The target is a cyclophilin-like domain-containing protein from a Myxococcales bacterium.

Target sequence: MRSIRARRHSGFAVATLLSLGVAWAGPPATVQSSAGPTPKEQTVTRIHLIAGAQTFTAVLDDTRAARDFARLLPLDLTLSDYAGTEKVADLPRRLSTEGAPAAYAAAAGDLTYYAPWGNLAVFYKPFRSASGLVRLGHIQGGHVASLEGRVRVERVAAPR

Starting minibinder: MREELIKILKKLIKFLEKMMKEARELKESGKPQTKEQKELISIQAYAEMQNSYKEAKKELKELE

Predicted complex (target, then binder):
């Protein structure tokens, strides 16, 4: 083994690990609704991110961090782009990262939480695996790079 | 040489500790002014420093 060999360039090889293969097996059997009232089936949490006249829809994961995030809504945030890779805004409270992987490699369109800074981070480019980055969900559609400035975030209301 | 690697790693660790502390202080101030300051508090930059720090600490422990 030779860890002395050399990380002399910007791209150092990270010998990761092991098994991160997460095969999400097929969904559980659906319960069909019967006559009359429609059963309340809210297995998916959807949110809107509203910037001026534009509305983006995201689907939140069913994780502790994502549920904590949903409990903060509605929020008015100001998203800023400091480094040209992600748009960020501080959250009013930290989220639990219980059960989350220790690190995550974001994809474009991901809605995430960066635990070291306690902020929401929306990625519009892929990002290397980073410790403390936790996926919350994913924004549907393709124009995430235009999401900037003042943004209202709210849950999509369940029908009455 | 093993002793020279230990010295290099200790210097690197101290440097990374300083830069991570500066990044945290700048983030808490809320007012980065220059392009370099803004980049220092990006998720990409801080995550890279954390990874390098952890690797350097691990490598030092294995040599000592």
């Amino acid at each position: 083994m030779r860890s002395i060999r050399a990380r002399r360039h910007s791209g150092f090889a990270v010998a990761t690990l092991l098994s991160l293969g997460v095969a999400w097996a097929g969904p559980p059997a659906t319960v069909q609704s019967s006559a009359g009232p429609t059963p309340k089936e809210q297995t998916v949490t959807r949110i809107h991110l509203i910037a001026g006249a534009q509305t983006f829809t995201a689907v939140l994961d069913d994780t502790r961090a994502a549920r904590d995030f949903a409990r903060l809504l509605p929020l008015d945030l100001t998203l800023s782009d400091y480094a040209g890779t992600e748009k960020v805004a501080d959250l009013p409270r930290r989220l639990s990262t219980e059960g989350a992987p220790a690190a995550y490699a974001a994809a474009a369109g991901d809605l995430t939480y960066y635990a070291p800074w306690g902020n929401l981070a929306v990625f519009y480019k892929p990002f290397r695996s980073a410790s403390g980055l936790v996926r919350l969900g994913h924004i549907q559609g393709g124009h995430v790079a235009s999401l900037e400035g003042r943004v209202r975030v709210e849950r999509v209301a369940a029908p009455r | 040489m093993r002793e020279e690697l230990i010295k290099i790693l200790k210097k690197l660790i101290k440097f990374l500790e300083k830069m991570m502390k500066e990044a945290r202080e700048l983030k808490e101030s809320g007012k980065p002014q220059t392009k370099e300051q803004k980049e220092l508090i990006s998720i990409q930059a801080y995550a890279e420093m954390q990874n390098s720090y952890k690797e350097a600490k691990k490598e030092l422990k294995e040599l000592e």

All structures and shifts in binding described here are computational predictions, not experimental observations.

## Mutant 1

Q: What does R24A+I43F+K54R do to the starting design, our first incumbent?

A: Predicted affinity falls sharply, and no reliable pose emerges. In the incumbent, binder Arg24 in helix 1 rests against target Trp117. In helix 3, Ile43 sits among target Glu86, Tyr114 and Phe127, and Lys54 hydrogen-bonds to target Ser131. Phenylalanine may be too bulky at 43, but the changes cannot be judged separately.

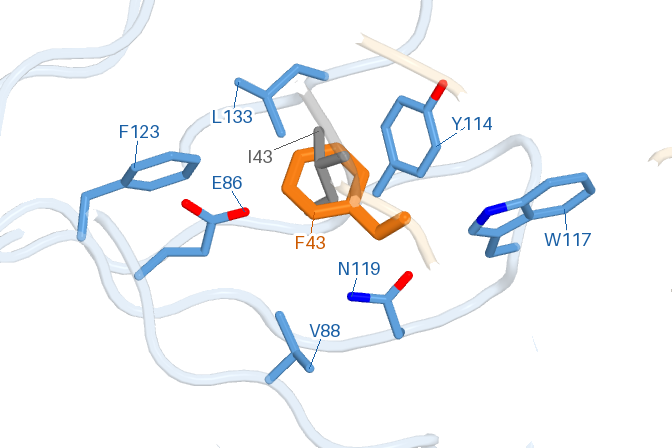
I43F near target Glu86, Val88 and Tyr114, with the old side chain gray, the new one orange and target residues blue. In every panel, a dashed line is a polar contact in that particular model; some don't hold up in repeat predictions, and the text doesn't count them.

## Mutant 2

Q: How does I43V+Q44P+A47G, all in helix 3, fare?

A: Predicted binding is greatly reduced, and the binder cannot be placed with confidence. Its Ile43 and Gln44 originally meet target Phe127, while Ala47 grazes target Tyr114 and Ala130. Proline lacks a backbone NH and glycine loosens helices, so either could unsettle this segment.

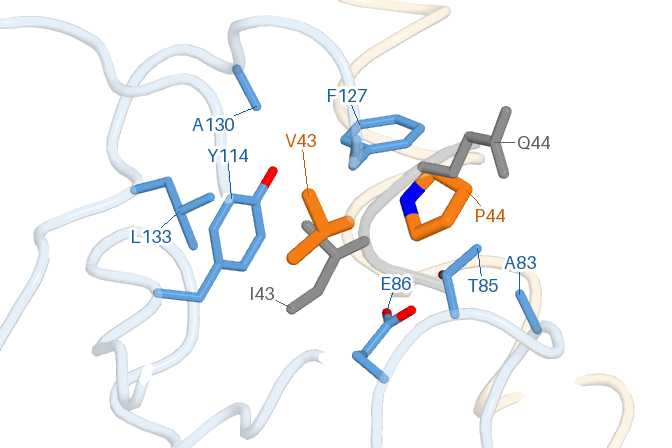
I43V+Q44P beside target Glu86, Tyr114 and Phe127.

## Mutant 3

Q: What follows from K27Q+I41Y, in helices 1 and 2?

A: Predicted affinity falls steeply, leaving the pose uncertain. Neutral glutamine cannot reproduce the salt bridge from binder Lys27 to target Asp90. Tyrosine may also fit poorly where binder Ile41 lies against target Tyr82 and makes a backbone hydrogen bond to Trp117.

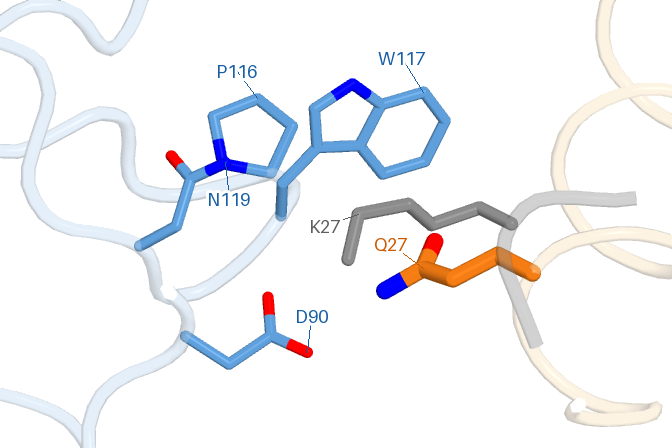
K27Q, laid onto the earlier pose, near target Asp90 and Trp117.

## Mutant 4

Q: What happens with A47Q alone?

A: Predicted binding is reduced. Where alanine only brushes the target, glutamine contacts its Ala130 and hydrogen-bonds to its Tyr114 and Ser131 backbone. The pose shifts, however, suggesting that making room for the longer side chain costs more than these bonds repay.

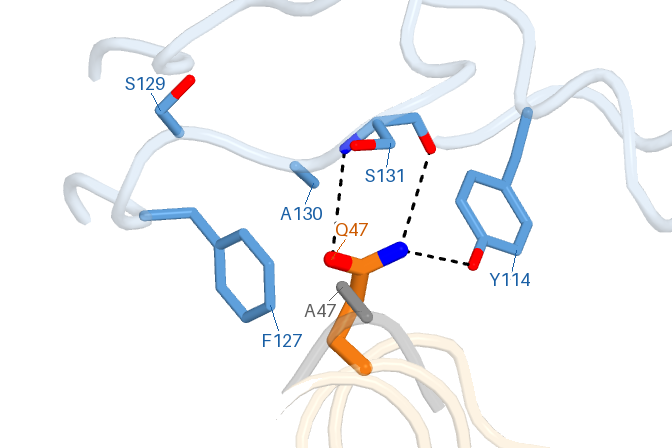
A47Q among target Tyr114, Ala130 and Ser131.

## Mutant 5

Q: Where does L5V+Q44E+A47I lead?

A: To a large fall in predicted affinity, with no dependable pose. Binder Leu5 in helix 1 has no lasting target contact. Glutamate at 44 might repel target Glu86, and isoleucine at 47 might crowd target Tyr114, though neither is tested alone.

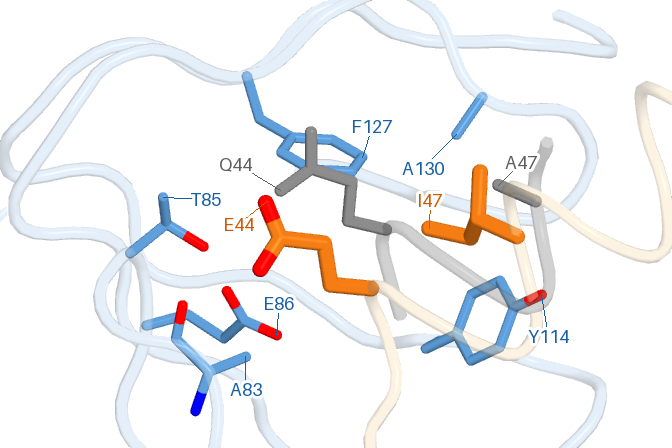
Q44E+A47I near target Glu86, Tyr114 and Phe127.

## Mutant 6

Q: What is the effect of I43V+Q44S?

A: Predicted affinity rises, making this the incumbent. Binder Val43 gives up target Phe127 but keeps Glu86 and Tyr114. Binder Ser44 retains the Phe127 contact and adds backbone and side-chain hydrogen bonds to Glu86. A short hydroxyl side chain near the start of a helix plausibly helps cradle that carboxylate.

The pose shifts, settling binder Ala47 onto target Tyr114 and letting binder Asn51 hydrogen-bond to the backbone of target Ser129.

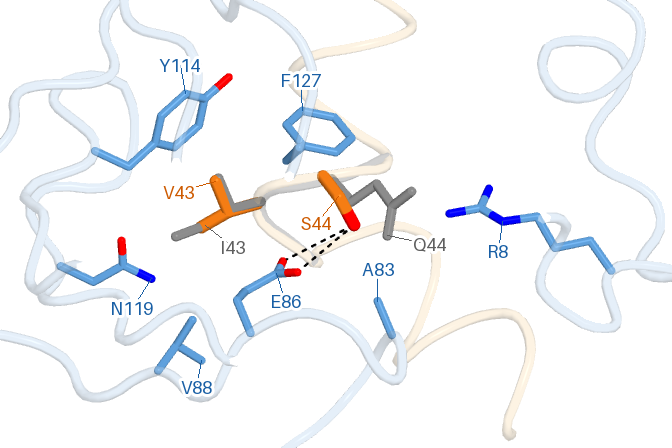
I43V+Q44S near target Glu86, Tyr114 and Phe127, with the old binder laid onto the new pose.

## Mutant 7

Q: How does F15V+V43I+E48R compare with this incumbent?

A: Predicted binding is much reduced. Reversing the charge of binder Glu48 in helix 3 removes its salt bridge to target Arg128 and may introduce repulsion. Binder Ile43 reaches target Val88, but binder Ala47 loses target Tyr114. Position 15 lies outside the interface, where shrinking it could affect the fold.

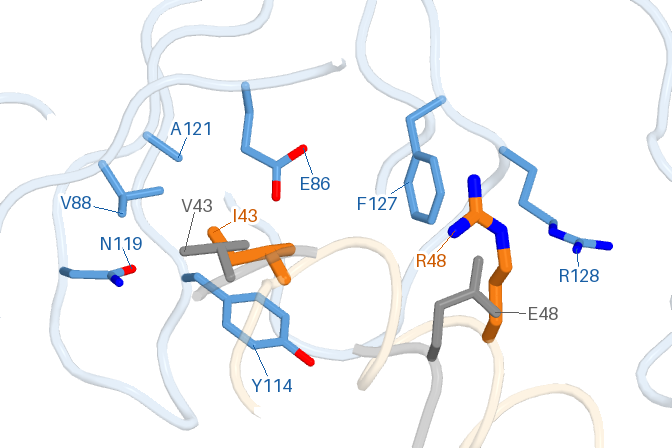
V43I+E48R with target Val88, Tyr114 and Arg128.

## Mutant 8

Q: Does E39D, in helix 2, make a difference?

A: Predicted affinity falls. Binder Glu39 skims target Tyr82, and the shorter aspartate skims both Tyr82 and Ala83. These faint contacts do not explain the loss.

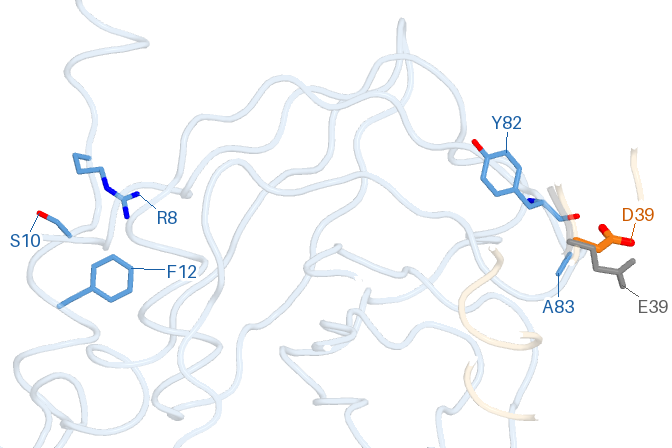
E39D near target Tyr82 and Ala83.

## Mutant 9

Q: What comes of Q50L, in helix 3?

A: Predicted binding is improved, and the change is kept. Glutamine's hydrogen bond to target Tyr114 gives way to light contact with Tyr114, Pro116 and Ser131. Binder Asn51 gains a hydrogen bond to the backbone of target Ser131, and binder Lys54 leans against that serine. Leucine may suit the ring surfaces nearby because it sheds water more cheaply than an amide.

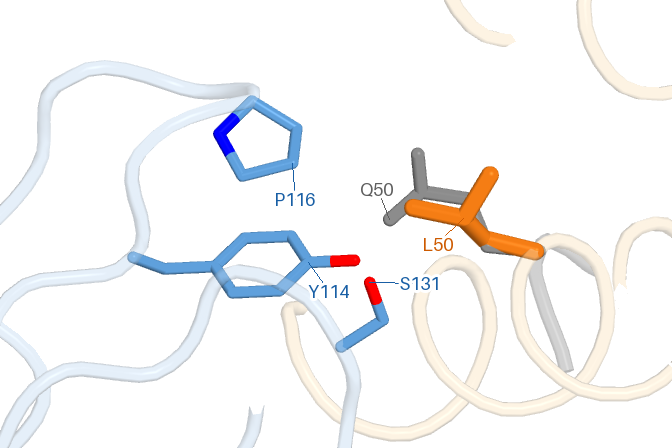
Q50L beside target Tyr114, Pro116 and Ser131.

## Mutant 10

Q: How does the incumbent respond to R24E+V43I+S44F?

A: Its predicted affinity falls a long way. Binder Glu24 still meets target Trp117, but positions 43 and 44 lose their hydrogen bonds to target Glu86. Binder Phe44 lies against target Ala83 and Phe127, apparently a poor exchange for that polar anchoring.

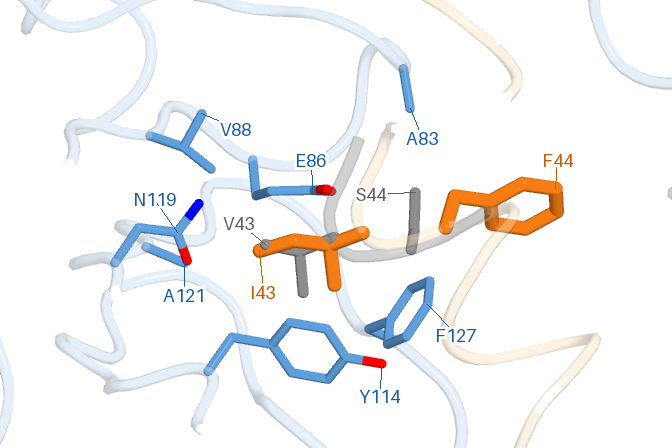
V43I+S44F near target Ala83, Glu86 and Phe127.

## Mutant 11

Q: What about A23L+K35E+K54L, one change in each helix?

A: Predicted binding is essentially unchanged, so the incumbent stays. Binder Leu23 touches target Trp117 more lightly than alanine does, and position 35 remains off the interface. Binder Leu54 loses the hydrogen bond to target Ser131, and binder Tyr46 leaves target Pro116. These contacts seem dispensable, unless opposing effects cancel.

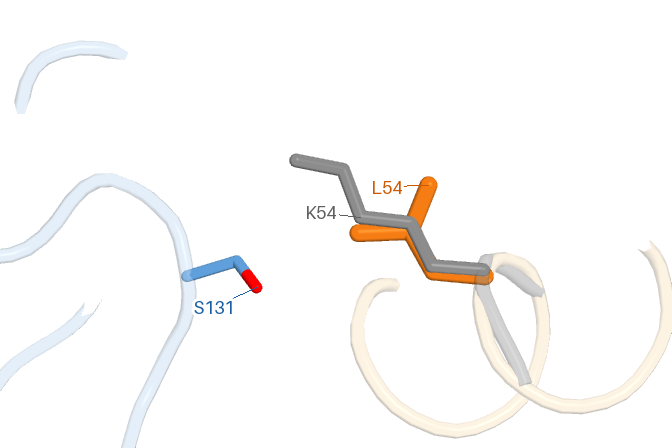
K54L beside target Ser131, with the old binder laid onto the new pose.

## Mutant 12

Q: What does E39A+A45G+N51D bring?

A: Predicted affinity rises, and all three changes carry forward. Binder Asn51 hydrogen-bonds to the target backbone at Ser129 and Ser131; aspartate instead engages both backbone and side chain of Ser131 and forms a salt bridge with target Arg128. Binder Ala39 only brushes target Tyr82, and Gly45 makes no steady contact.

Binder Pro32, Val43 and Leu50 gain contact with target Tyr82, Ala121 and Pro116 respectively, while binder Tyr46, Glu48 and Lys54 give some up. Asp51 is a plausible contributor, but its share is not isolated.

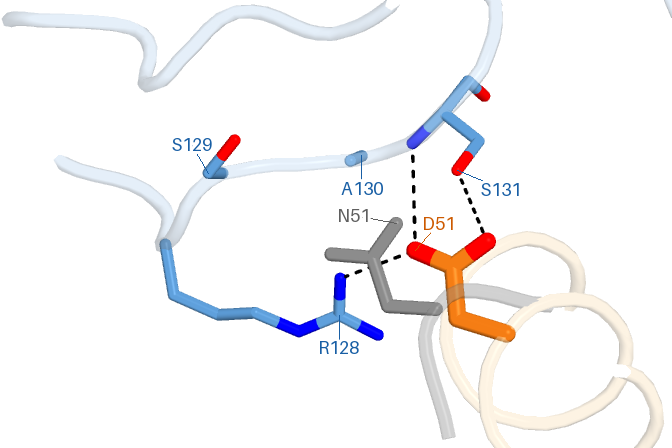
N51D with target Arg128, Ser129 and Ser131.

## Mutant 13

Q: What is the result of E48M?

A: Predicted affinity holds about level, and the change is not kept. Methionine preserves contact with target Phe127, while binder positions 48 and 51 both lose their salt bridges to target Arg128. Those bridges may add little, or methionine's nonpolar contact may compensate.

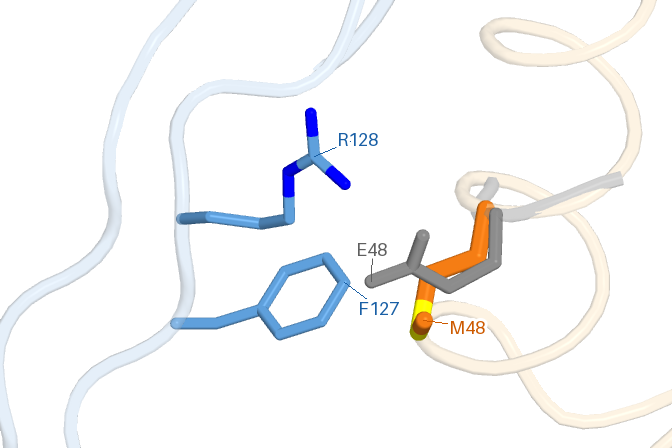
E48M near target Phe127 and Arg128, with the old binder laid onto the new pose.

## Mutant 14

Q: And E36V, in helix 2?

A: Predicted binding is about the same, and the incumbent stands. Neither side chain engages the target steadily. Binder Ser42 gains a backbone hydrogen bond to target Trp117 and binder Tyr46 regains target Pro116, without evident benefit.

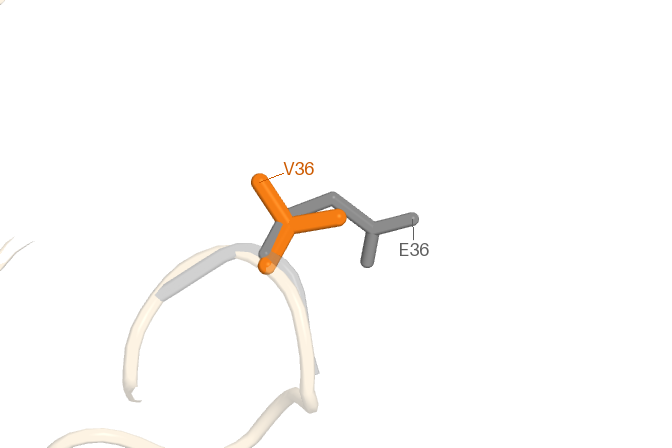
E36V, with the old binder laid onto the new pose and no target residue close enough to draw.

## Mutant 15

Q: How does A47P+E48R+K54R turn out?

A: Predicted binding is severely reduced, with no trustworthy pose. In the incumbent, Ala47 nestles against target Tyr114 and Phe127 and makes a backbone hydrogen bond to Arg128. Proline could distort helix 3 here, and binder Arg48 could repel that target arginine. Binder Lys54 has only a glancing contact with target Ser131 to lose.

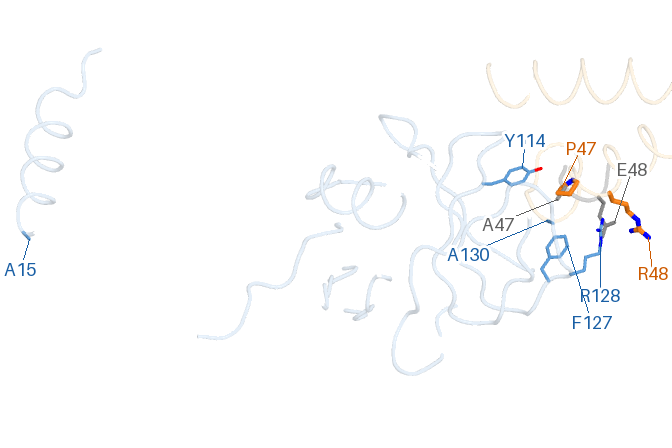
A47P+E48R near target Tyr114, Phe127 and Arg128.

## Mutant 16

Q: What does R24I+E55I+E62W do?

A: It leaves predicted binding roughly unchanged and is not adopted. Isoleucine at 24 rests on target Trp117 as arginine does, suggesting that the charge is unnecessary. Binder positions 55 and 62, farther along helix 3, stay outside the interface.

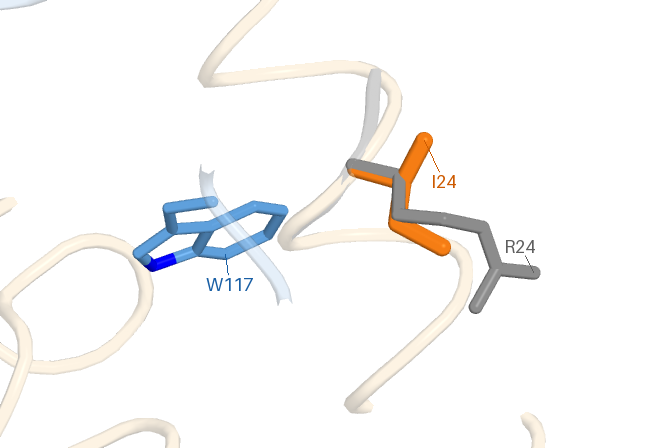
R24I beside target Trp117, with the old binder laid onto the new pose.

## Mutant 17

Q: Where does L12V+E36D+A47V leave the design?

A: Predicted affinity falls. Of these positions, only 47 steadily contacts the target. Valine there adds target Ala130 but loses the backbone hydrogen bond to Arg128. The pose shifts, and binder Val43, Leu50 and Asp51 lose packing against target Ala121, Pro116 and Arg128 respectively. As with A47Q, extra bulk may displace the helix.

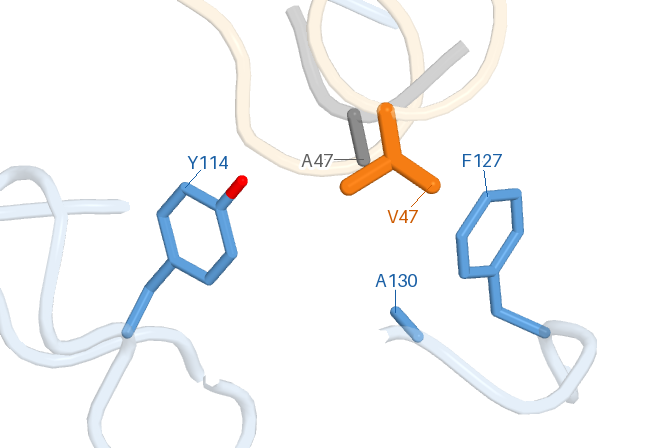
A47V among target Tyr114, Phe127 and Ala130.

## Mutant 18

Q: What happens with S42V, in the loop before helix 3?

A: Predicted binding is strongly reduced. Serine touches target Tyr82, and valine also reaches Ala83 and Glu86. However, binder Pro32 and Ile41 lose Tyr82, and binder Val43 trades target Ala121 for Phe123. Serine may shape this turn by capping the helix, which valine's side chain cannot do.

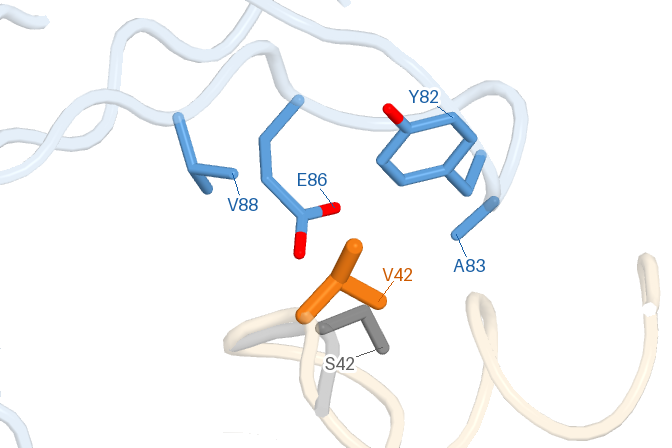
S42V near target Tyr82, Ala83 and Glu86.

## Mutant 19

Q: How does F15Y+S42L+E48I fare?

A: Predicted affinity falls heavily. Binder Leu42 meets target Tyr82 and Val88, but again binder Pro32 and Ile41 lose Tyr82, and Val43 loses target Ala121. Binder Ile48 only grazes target Phe127 and Arg128, while Tyr15 stays off the interface. The resemblance to S42V suggests that larger, nonpolar residues disturb this loop.

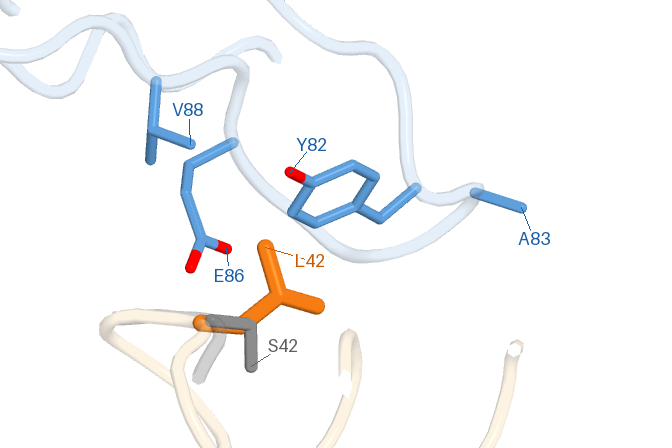
S42L near target Tyr82, Glu86 and Val88.

## What the target wants

The best design is mutant 12, carrying E39A+I43V+Q44S+A45G+Q50L+N51D, with predicted binding greatly improved over the start and a confidently modelled interface.

Final sequence: MREELIKILKKLIKFLEKMMKEARELKESGKPQTKEQKALISVSGYAEMLDSYKEAKKELKELE

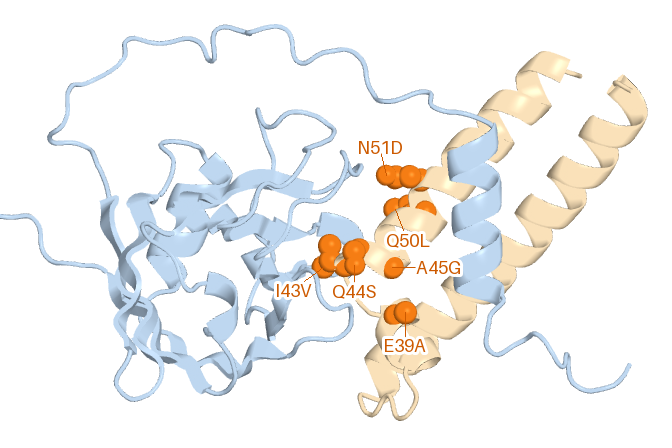
The final complex, with the target pale blue, the binder pale orange and side chains that differ from the start as orange spheres.

The predictions favor compact side chains around the start of binder helix 3: Ser42 in the loop, Val43 and Ser44 together holding target Glu86, and Ala47 close against target Tyr114 and Phe127. Farther along, they favor nonpolar leucine at 50, near target Pro116. The preferred design also has aspartate at 51, hydrogen-bonded to target Ser131, while either glutamate or methionine serves at 48.

On the other flank, binder Pro32, Lys38 and Ile41 gather around target Tyr82, and binder Ala23, Arg24, Lys27 and Tyr46 offer nonpolar surface to target Trp117. Lys27 also pairs with target Asp90.

The predictions argue against larger residues at 47, bulky nonpolar ones at 42 and aspartate at 39. On the weaker evidence of combined changes, they also disfavor proline in helix 3, aromatic rings at 41, 43 or 44, and arginine at 48 facing target Arg128. Overall, they favor keeping the helix closely seated over adding contacts at any one position.